Interviewer: The target is a Bacillaceae flavodoxin, and the site mixes aromatic side chains with many acidic ones. How does a small helical binder cover greasy patches while satisfying the charges around them?

Target: MSNFLVLYASVTGNTELMANAVVNYLKQYDHNHNVDIKEFDVDKINVRDLPNYDAVLLGVYTWTDGELPFEVEDFYDELDDIDMTGVACGVFGSGDQFYDVFCGAVDIMYERMEEIGAAMIPIKVKADLDPNEEEAKQCKELAESVIRTVSQMNVVL

Starting binder: SMSPDQKVARLMEMRDELKRNGYDKDAARDAQRLLAAITRETGDLGEARRLFRLLLDAVQVAKQQ

Designer: Its second and third helices present both nonpolar and charged side chains to that surface. All structures and outcomes here come from a prediction model, so real binding may differ.

Interviewer: Take R to Q at position 53 with K to V at position 63. Binder R53 pairs with target D96 and hydrogen-bonds to Y99 through backbone, while binder K63 engages target T64 and D65.

Designer: Computed binding goes down sharply, and the model cannot place the binder reliably. Losing positive charge beside acidic residues is a plausible cause, though the mutations cannot be separated.

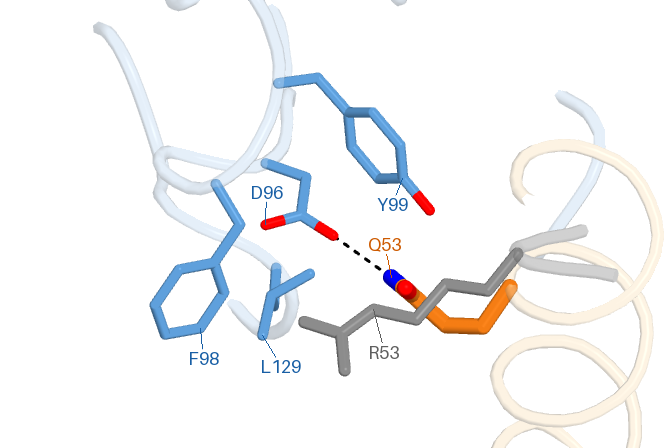
R to Q at position 53 near target D96 and Y99, with the old side chain gray, the new one orange and target residues blue. Each close-up shows one of several predicted models, with close polar atoms joined by dashes; some don't hold up in repeat predictions, and the text doesn't count them.

Interviewer: What about Q to F at position 32 with R to E at position 53? Q32 lies against target V11, W63 and F70 and hydrogen-bonds to Y61 and E71; R53 pairs with target D96.

Designer: This is predicted to be highly damaging. F32 touches only target W63, and E53 puts negative charge near target D96. Lost hydrogen bonds and repulsion could both contribute.

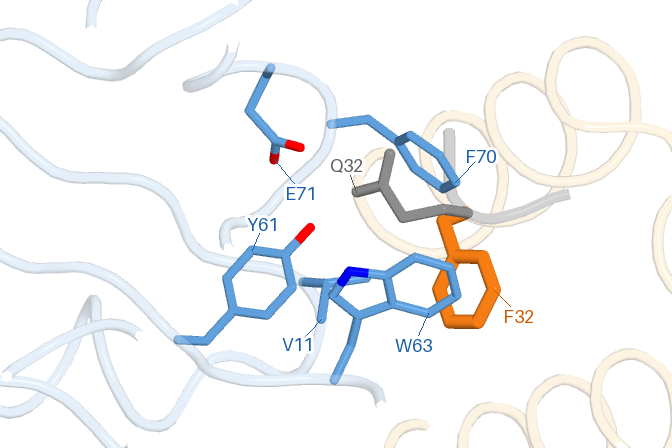
Q to F at position 32, with target V11, Y61, W63, F70 and E71.

Interviewer: And F to L at position 52? That ring nestles against target V11, T12, Y61 and W63.

Designer: Predicted binding is greatly reduced. Leucine keeps target T12 and W63 but loses V11 and Y61, suggesting that a smaller aliphatic group cannot fill the space.

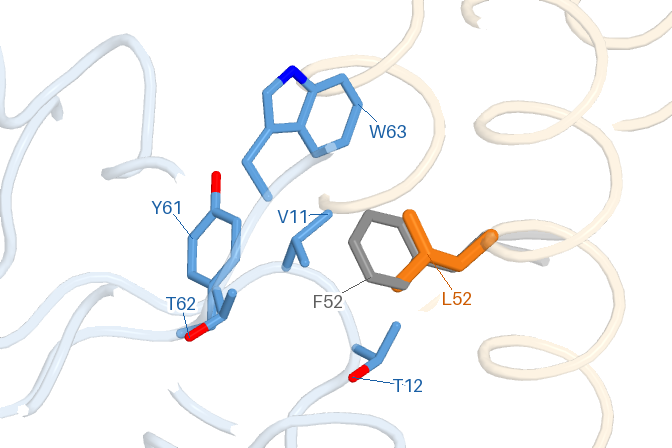
F to L at position 52, with target V11, T12, Y61 and W63.

Interviewer: L45 rests on target G13 and L17. What does L to Q at position 45 do?

Designer: Predicted binding is essentially unchanged, so the starting design stays the current lead. Glutamine gives up target L17 but hydrogen-bonds to N14 and the T12 backbone, apparently an even trade.

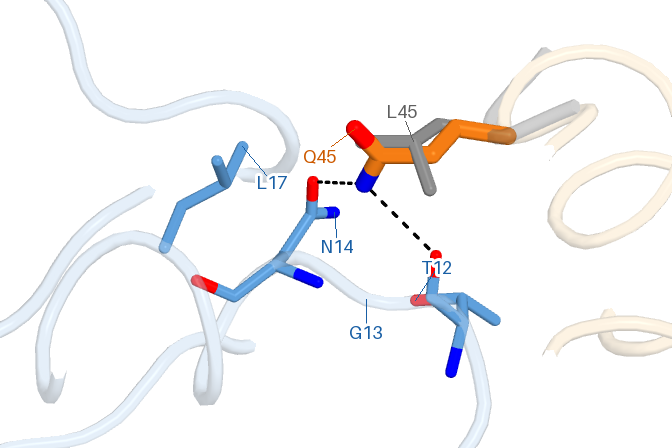
L to Q at position 45, with target T12, G13, N14 and L17.

Interviewer: How about K to R at position 63, where lysine hydrogen-bonds to target T64 and pairs with D65?

Designer: It is predicted to be tolerated, with no clear gain, and is not kept. Arginine pairs with target D65 and E67 but drops the T64 bond, which may cancel any benefit.

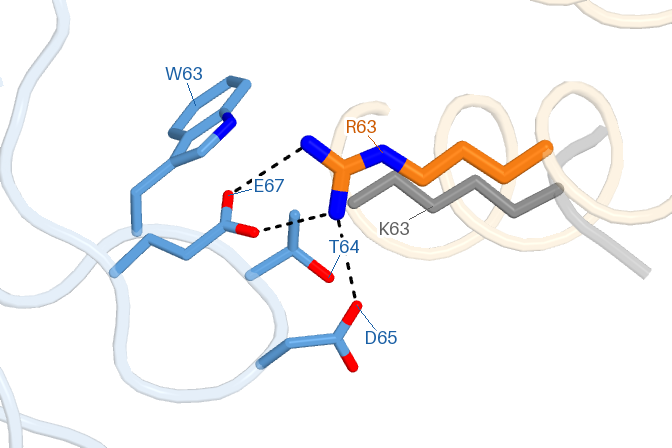
K to R at position 63, with target T64, D65 and E67.

Interviewer: Consider R to H at position 40 with F to M at position 52. R40 pairs with target E39, and F52 touches target V11, T12, Y61 and W63.

Designer: These are predicted to destabilize the complex severely. Histidine finds no lasting partner, and methionine, like leucine, misses target Y61. Either loss could matter.

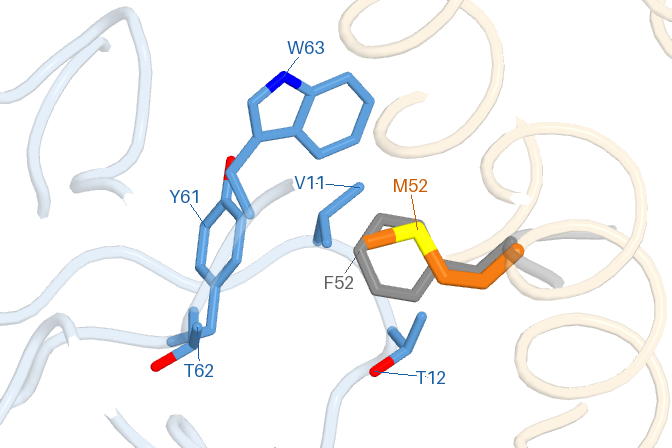
F to M at position 52, with target V11, T12, Y61 and W63.

Interviewer: What of L to W at position 56 with V to Y at position 59? L56 meets target W63, T64 and Y99, and V59 meets T64.

Designer: Computed binding goes down steeply, with no dependable arrangement of the chains. The added rings may simply be too bulky.

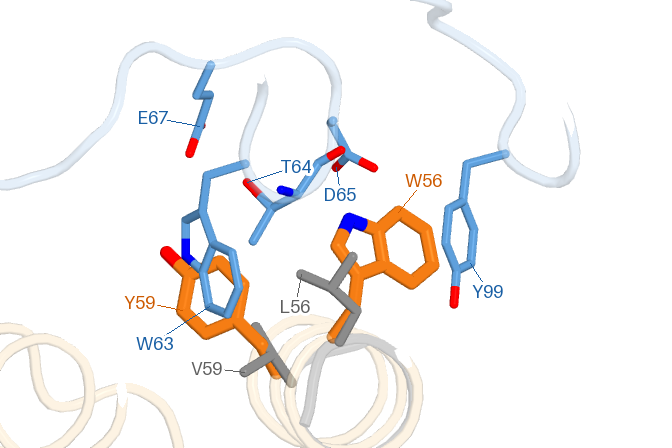
L to W at position 56 and V to Y at position 59, with target W63, T64 and Y99.

Interviewer: And R to K at position 40 alone, changing the partner of target E39?

Designer: Predicted binding is improved, and this variant becomes the current lead. Lysine pairs with target E16 as well as E39, so its charge seems better placed between them.

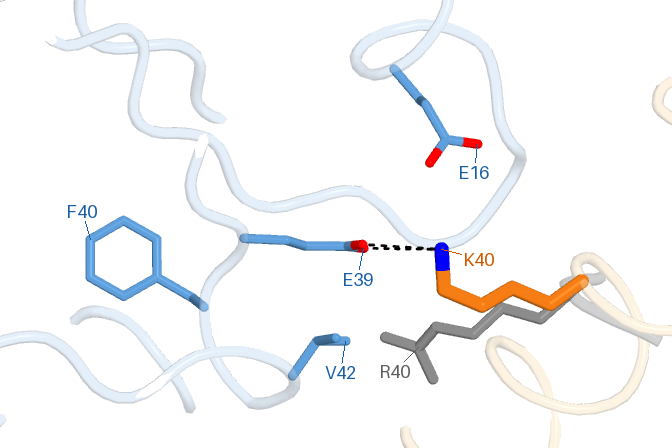
R to K at position 40, with target E16 and E39.

Interviewer: Y23 sits in a binder loop and only grazes target F70. What happens with Y to R at position 23?

Designer: The mutation is predicted to be very damaging, leaving the binder's placement uncertain. So faint a contact doesn't explain that; tyrosine might support the binder's own fold.

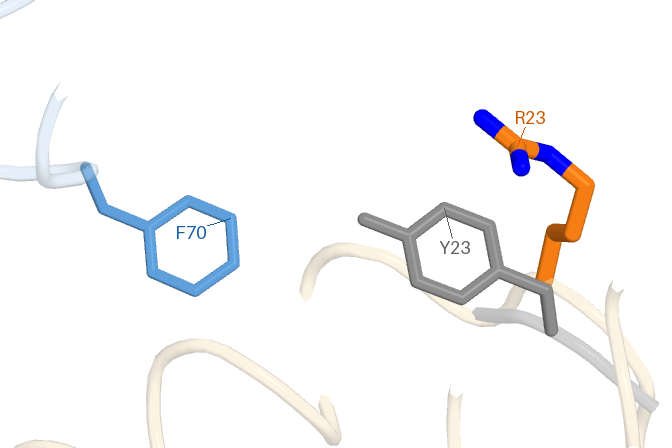
Y to R at position 23 near target F70, with the variant laid onto the earlier design's pose.

Interviewer: Take R to E at position 29 with R to K at position 49. R29 leans on target F70; R49 touches target L129 and pairs with D130.

Designer: Computed binding goes down. Both replacements keep those contacts, so the cause is unclear, although extra negative charge may suit this acidic target poorly.

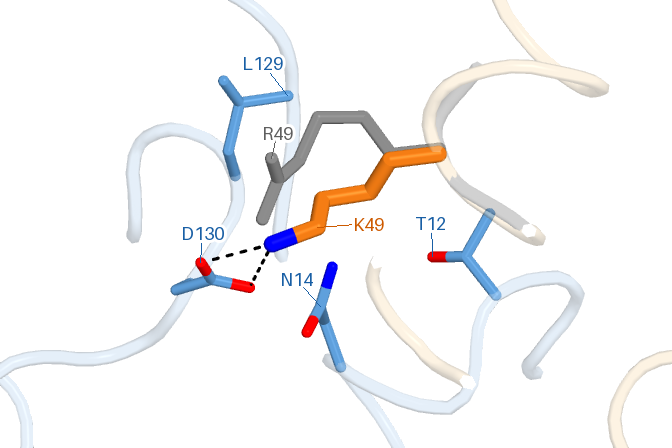
R to K at position 49, with target L129 and D130.

Interviewer: How about R to H at position 33 with T to N at position 39? R33 pairs with target D41, while T39 touches target V11 and T12 and hydrogen-bonds to the V11 backbone.

Designer: Predicted binding is much reduced. Histidine offers target D41 a hydrogen bond in place of the salt bridge. Asparagine keeps the backbone bond but stops packing against V11. Either may be responsible.

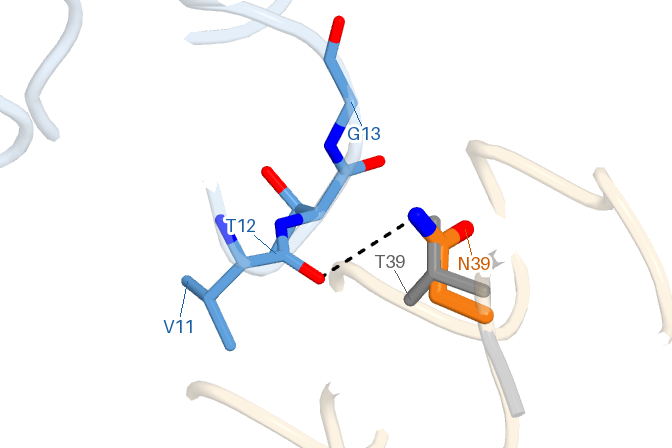
T to N at position 39, with target V11, T12 and G13.

Interviewer: A28 sits against target F70. What about A to R at position 28?

Designer: That is predicted to destabilize the complex considerably. Arginine meets target W63 instead, while binder K25, Q32 and L55 lose their packing on target F70, V11 and W63, respectively. The long side chain probably pushes the surfaces out of register.

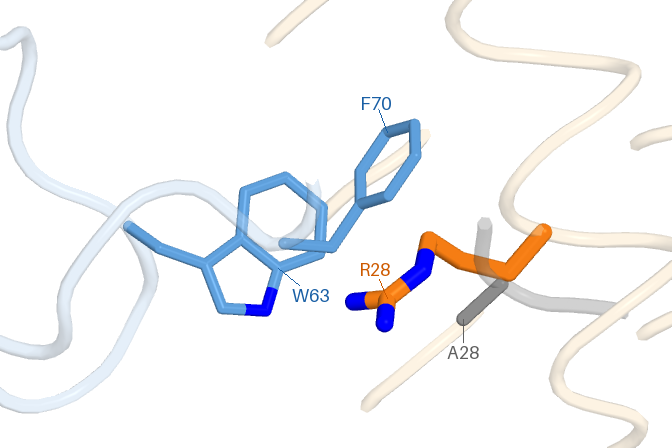
A to R at position 28, with target W63 and F70.

Interviewer: Consider R to N at position 49 with K to R at position 63. R49 contacts target L129 and D130; in the current lead, K63 contacts target T64, D65 and E67.

Designer: The pair is predicted to be advantageous and joins K40 in the current lead. N49 keeps target L129 and hydrogen-bonds to N14 and D130, while R63 pairs with target D65 and E67. R63 alone was neutral earlier, which points toward asparagine, though the background differs.

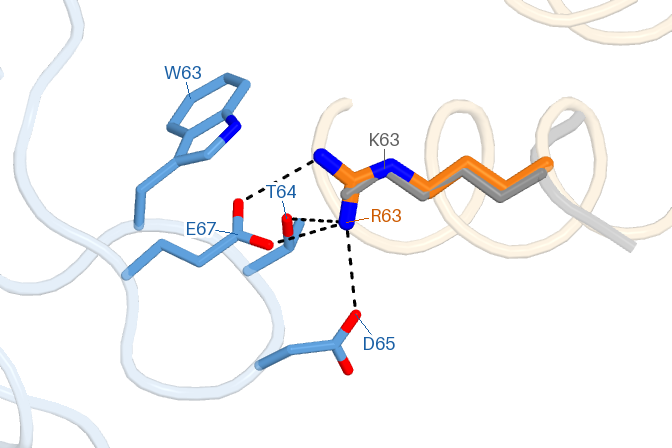
K to R at position 63, with target T64, D65 and E67.

Interviewer: And A to F at position 28, where alanine touches target F70?

Designer: Computed binding goes down a long way, and no trustworthy complex emerges. With arginine also faring badly here, size is the likely problem.

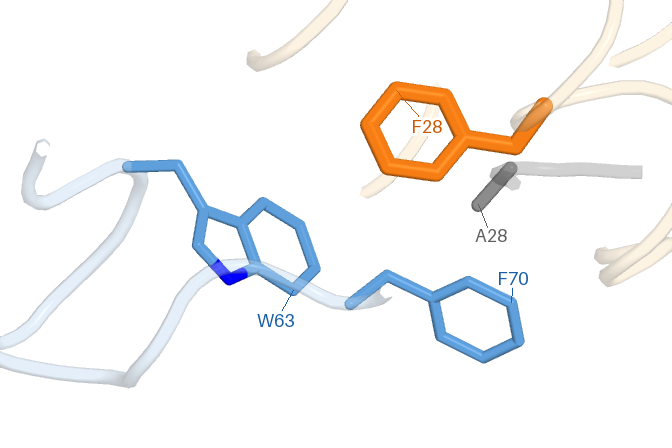
A to F at position 28, with target W63 and F70.

Interviewer: What of A to S at position 36 with N to R at position 49? A36 packs against target V11, and N49 contacts target N14, L129 and D130.

Designer: Predicted binding is reduced. Serine only brushes target S10 and V11, and arginine keeps L129 without bonding to N14 or D130. That fits a preference for N49, but serine may share the blame.

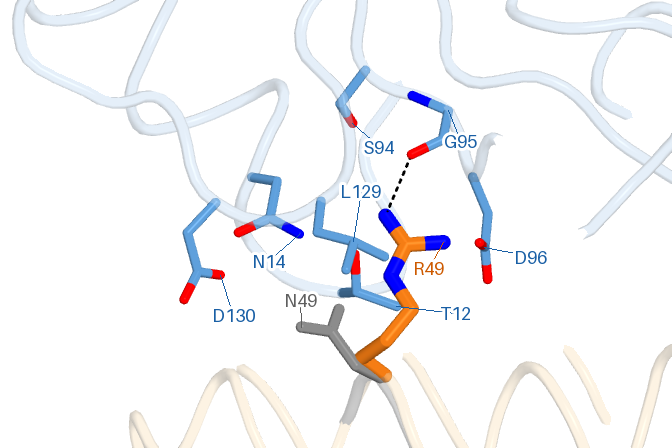
N to R at position 49, with target N14, L129 and D130.

Interviewer: Take F to V at position 52 with R to H at position 63. F52 contacts target V11, T12, Y61 and W63; R63 pairs with target D65 and E67.

Designer: This variant is predicted to be severely damaging, and the model settles on no convincing fit. Valine probably leaves a cavity, and mostly neutral histidine is a poor partner for acids.

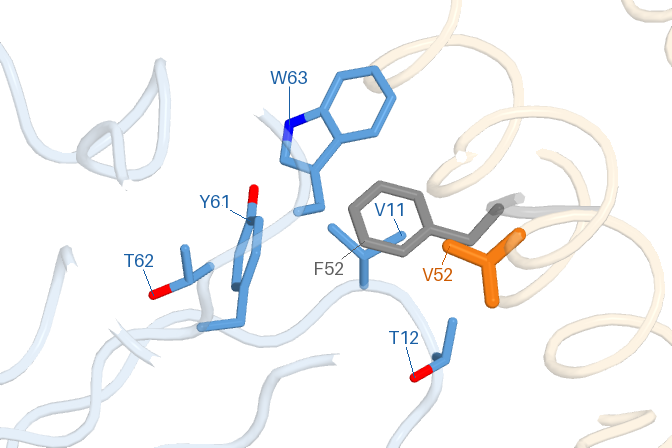
F to V at position 52, with target V11, T12, Y61 and W63.

Interviewer: How about L to Q at both positions 45 and 56? L45 touches target G13 and L17, and L56 touches target W63, T64 and Y99.

Designer: Together they are predicted to stabilize the complex, giving a new current lead. Q45 keeps its packing and hydrogen-bonds to target N14. Q56 retains only target Y99, but binder Q60 now touches target T64 and hydrogen-bonds to D65. Those polar contacts may explain the gain. Q45 alone was neutral in the starting design, and Q56 is never isolated, so credit is uncertain.

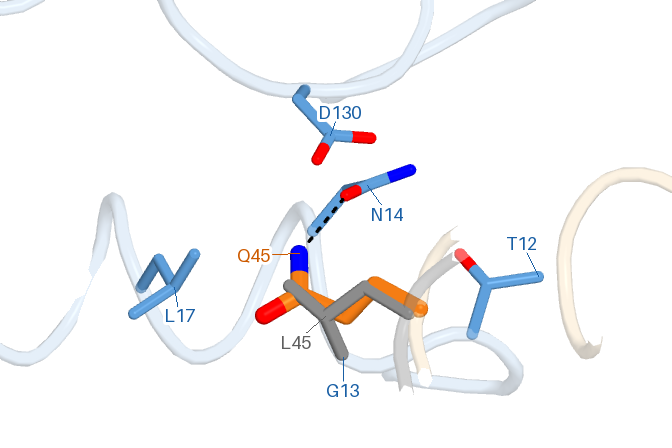
L to Q at position 45, with target G13, N14 and L17.

Interviewer: Which design comes out best overall?

Designer: That one, carrying K40, Q45, N49, Q56 and R63. Its predicted binding is greatly improved over the start, and the interface is modelled with confidence.

Best design: SMSPDQKVARLMEMRDELKRNGYDKDAARDAQRLLAAITKETGDQGEANRLFRLLQDAVQVARQQ

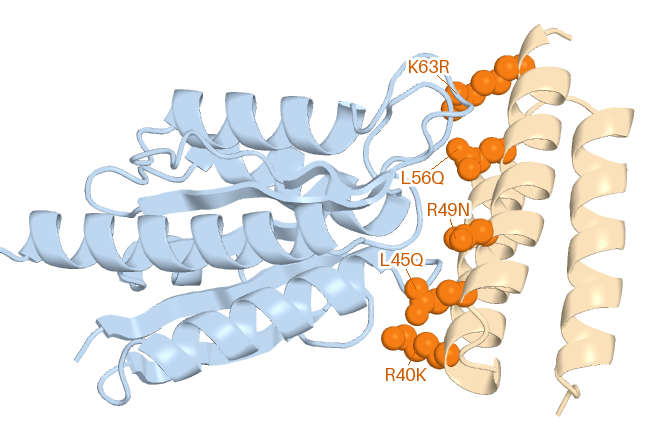
The whole final complex, target pale blue and binder pale orange, with side chains that differ from the start as orange spheres.

Interviewer: So what does this target want from a binder?

Designer: The predictions favor a snug core: aromatic F52 against target V11, T12, Y61 and W63, and small A28 against target F70. They also favor keeping Y23 and, on evidence from paired mutations only, Q32, A36 and T39 around target V11.

Around that core, they favor positive side chains facing acids: binder K40 by target E16 and E39, and probably R33 by D41, R53 by D96, and arginine or lysine at 63 by D65 and E67. Neutral amides suit binder positions 45 and 49 near target N14, and 56 near target Y99.

They argue against shrinking position 52, enlarging 28, putting large rings at 56 and 59 together, or bringing negative charge up to the target's acids.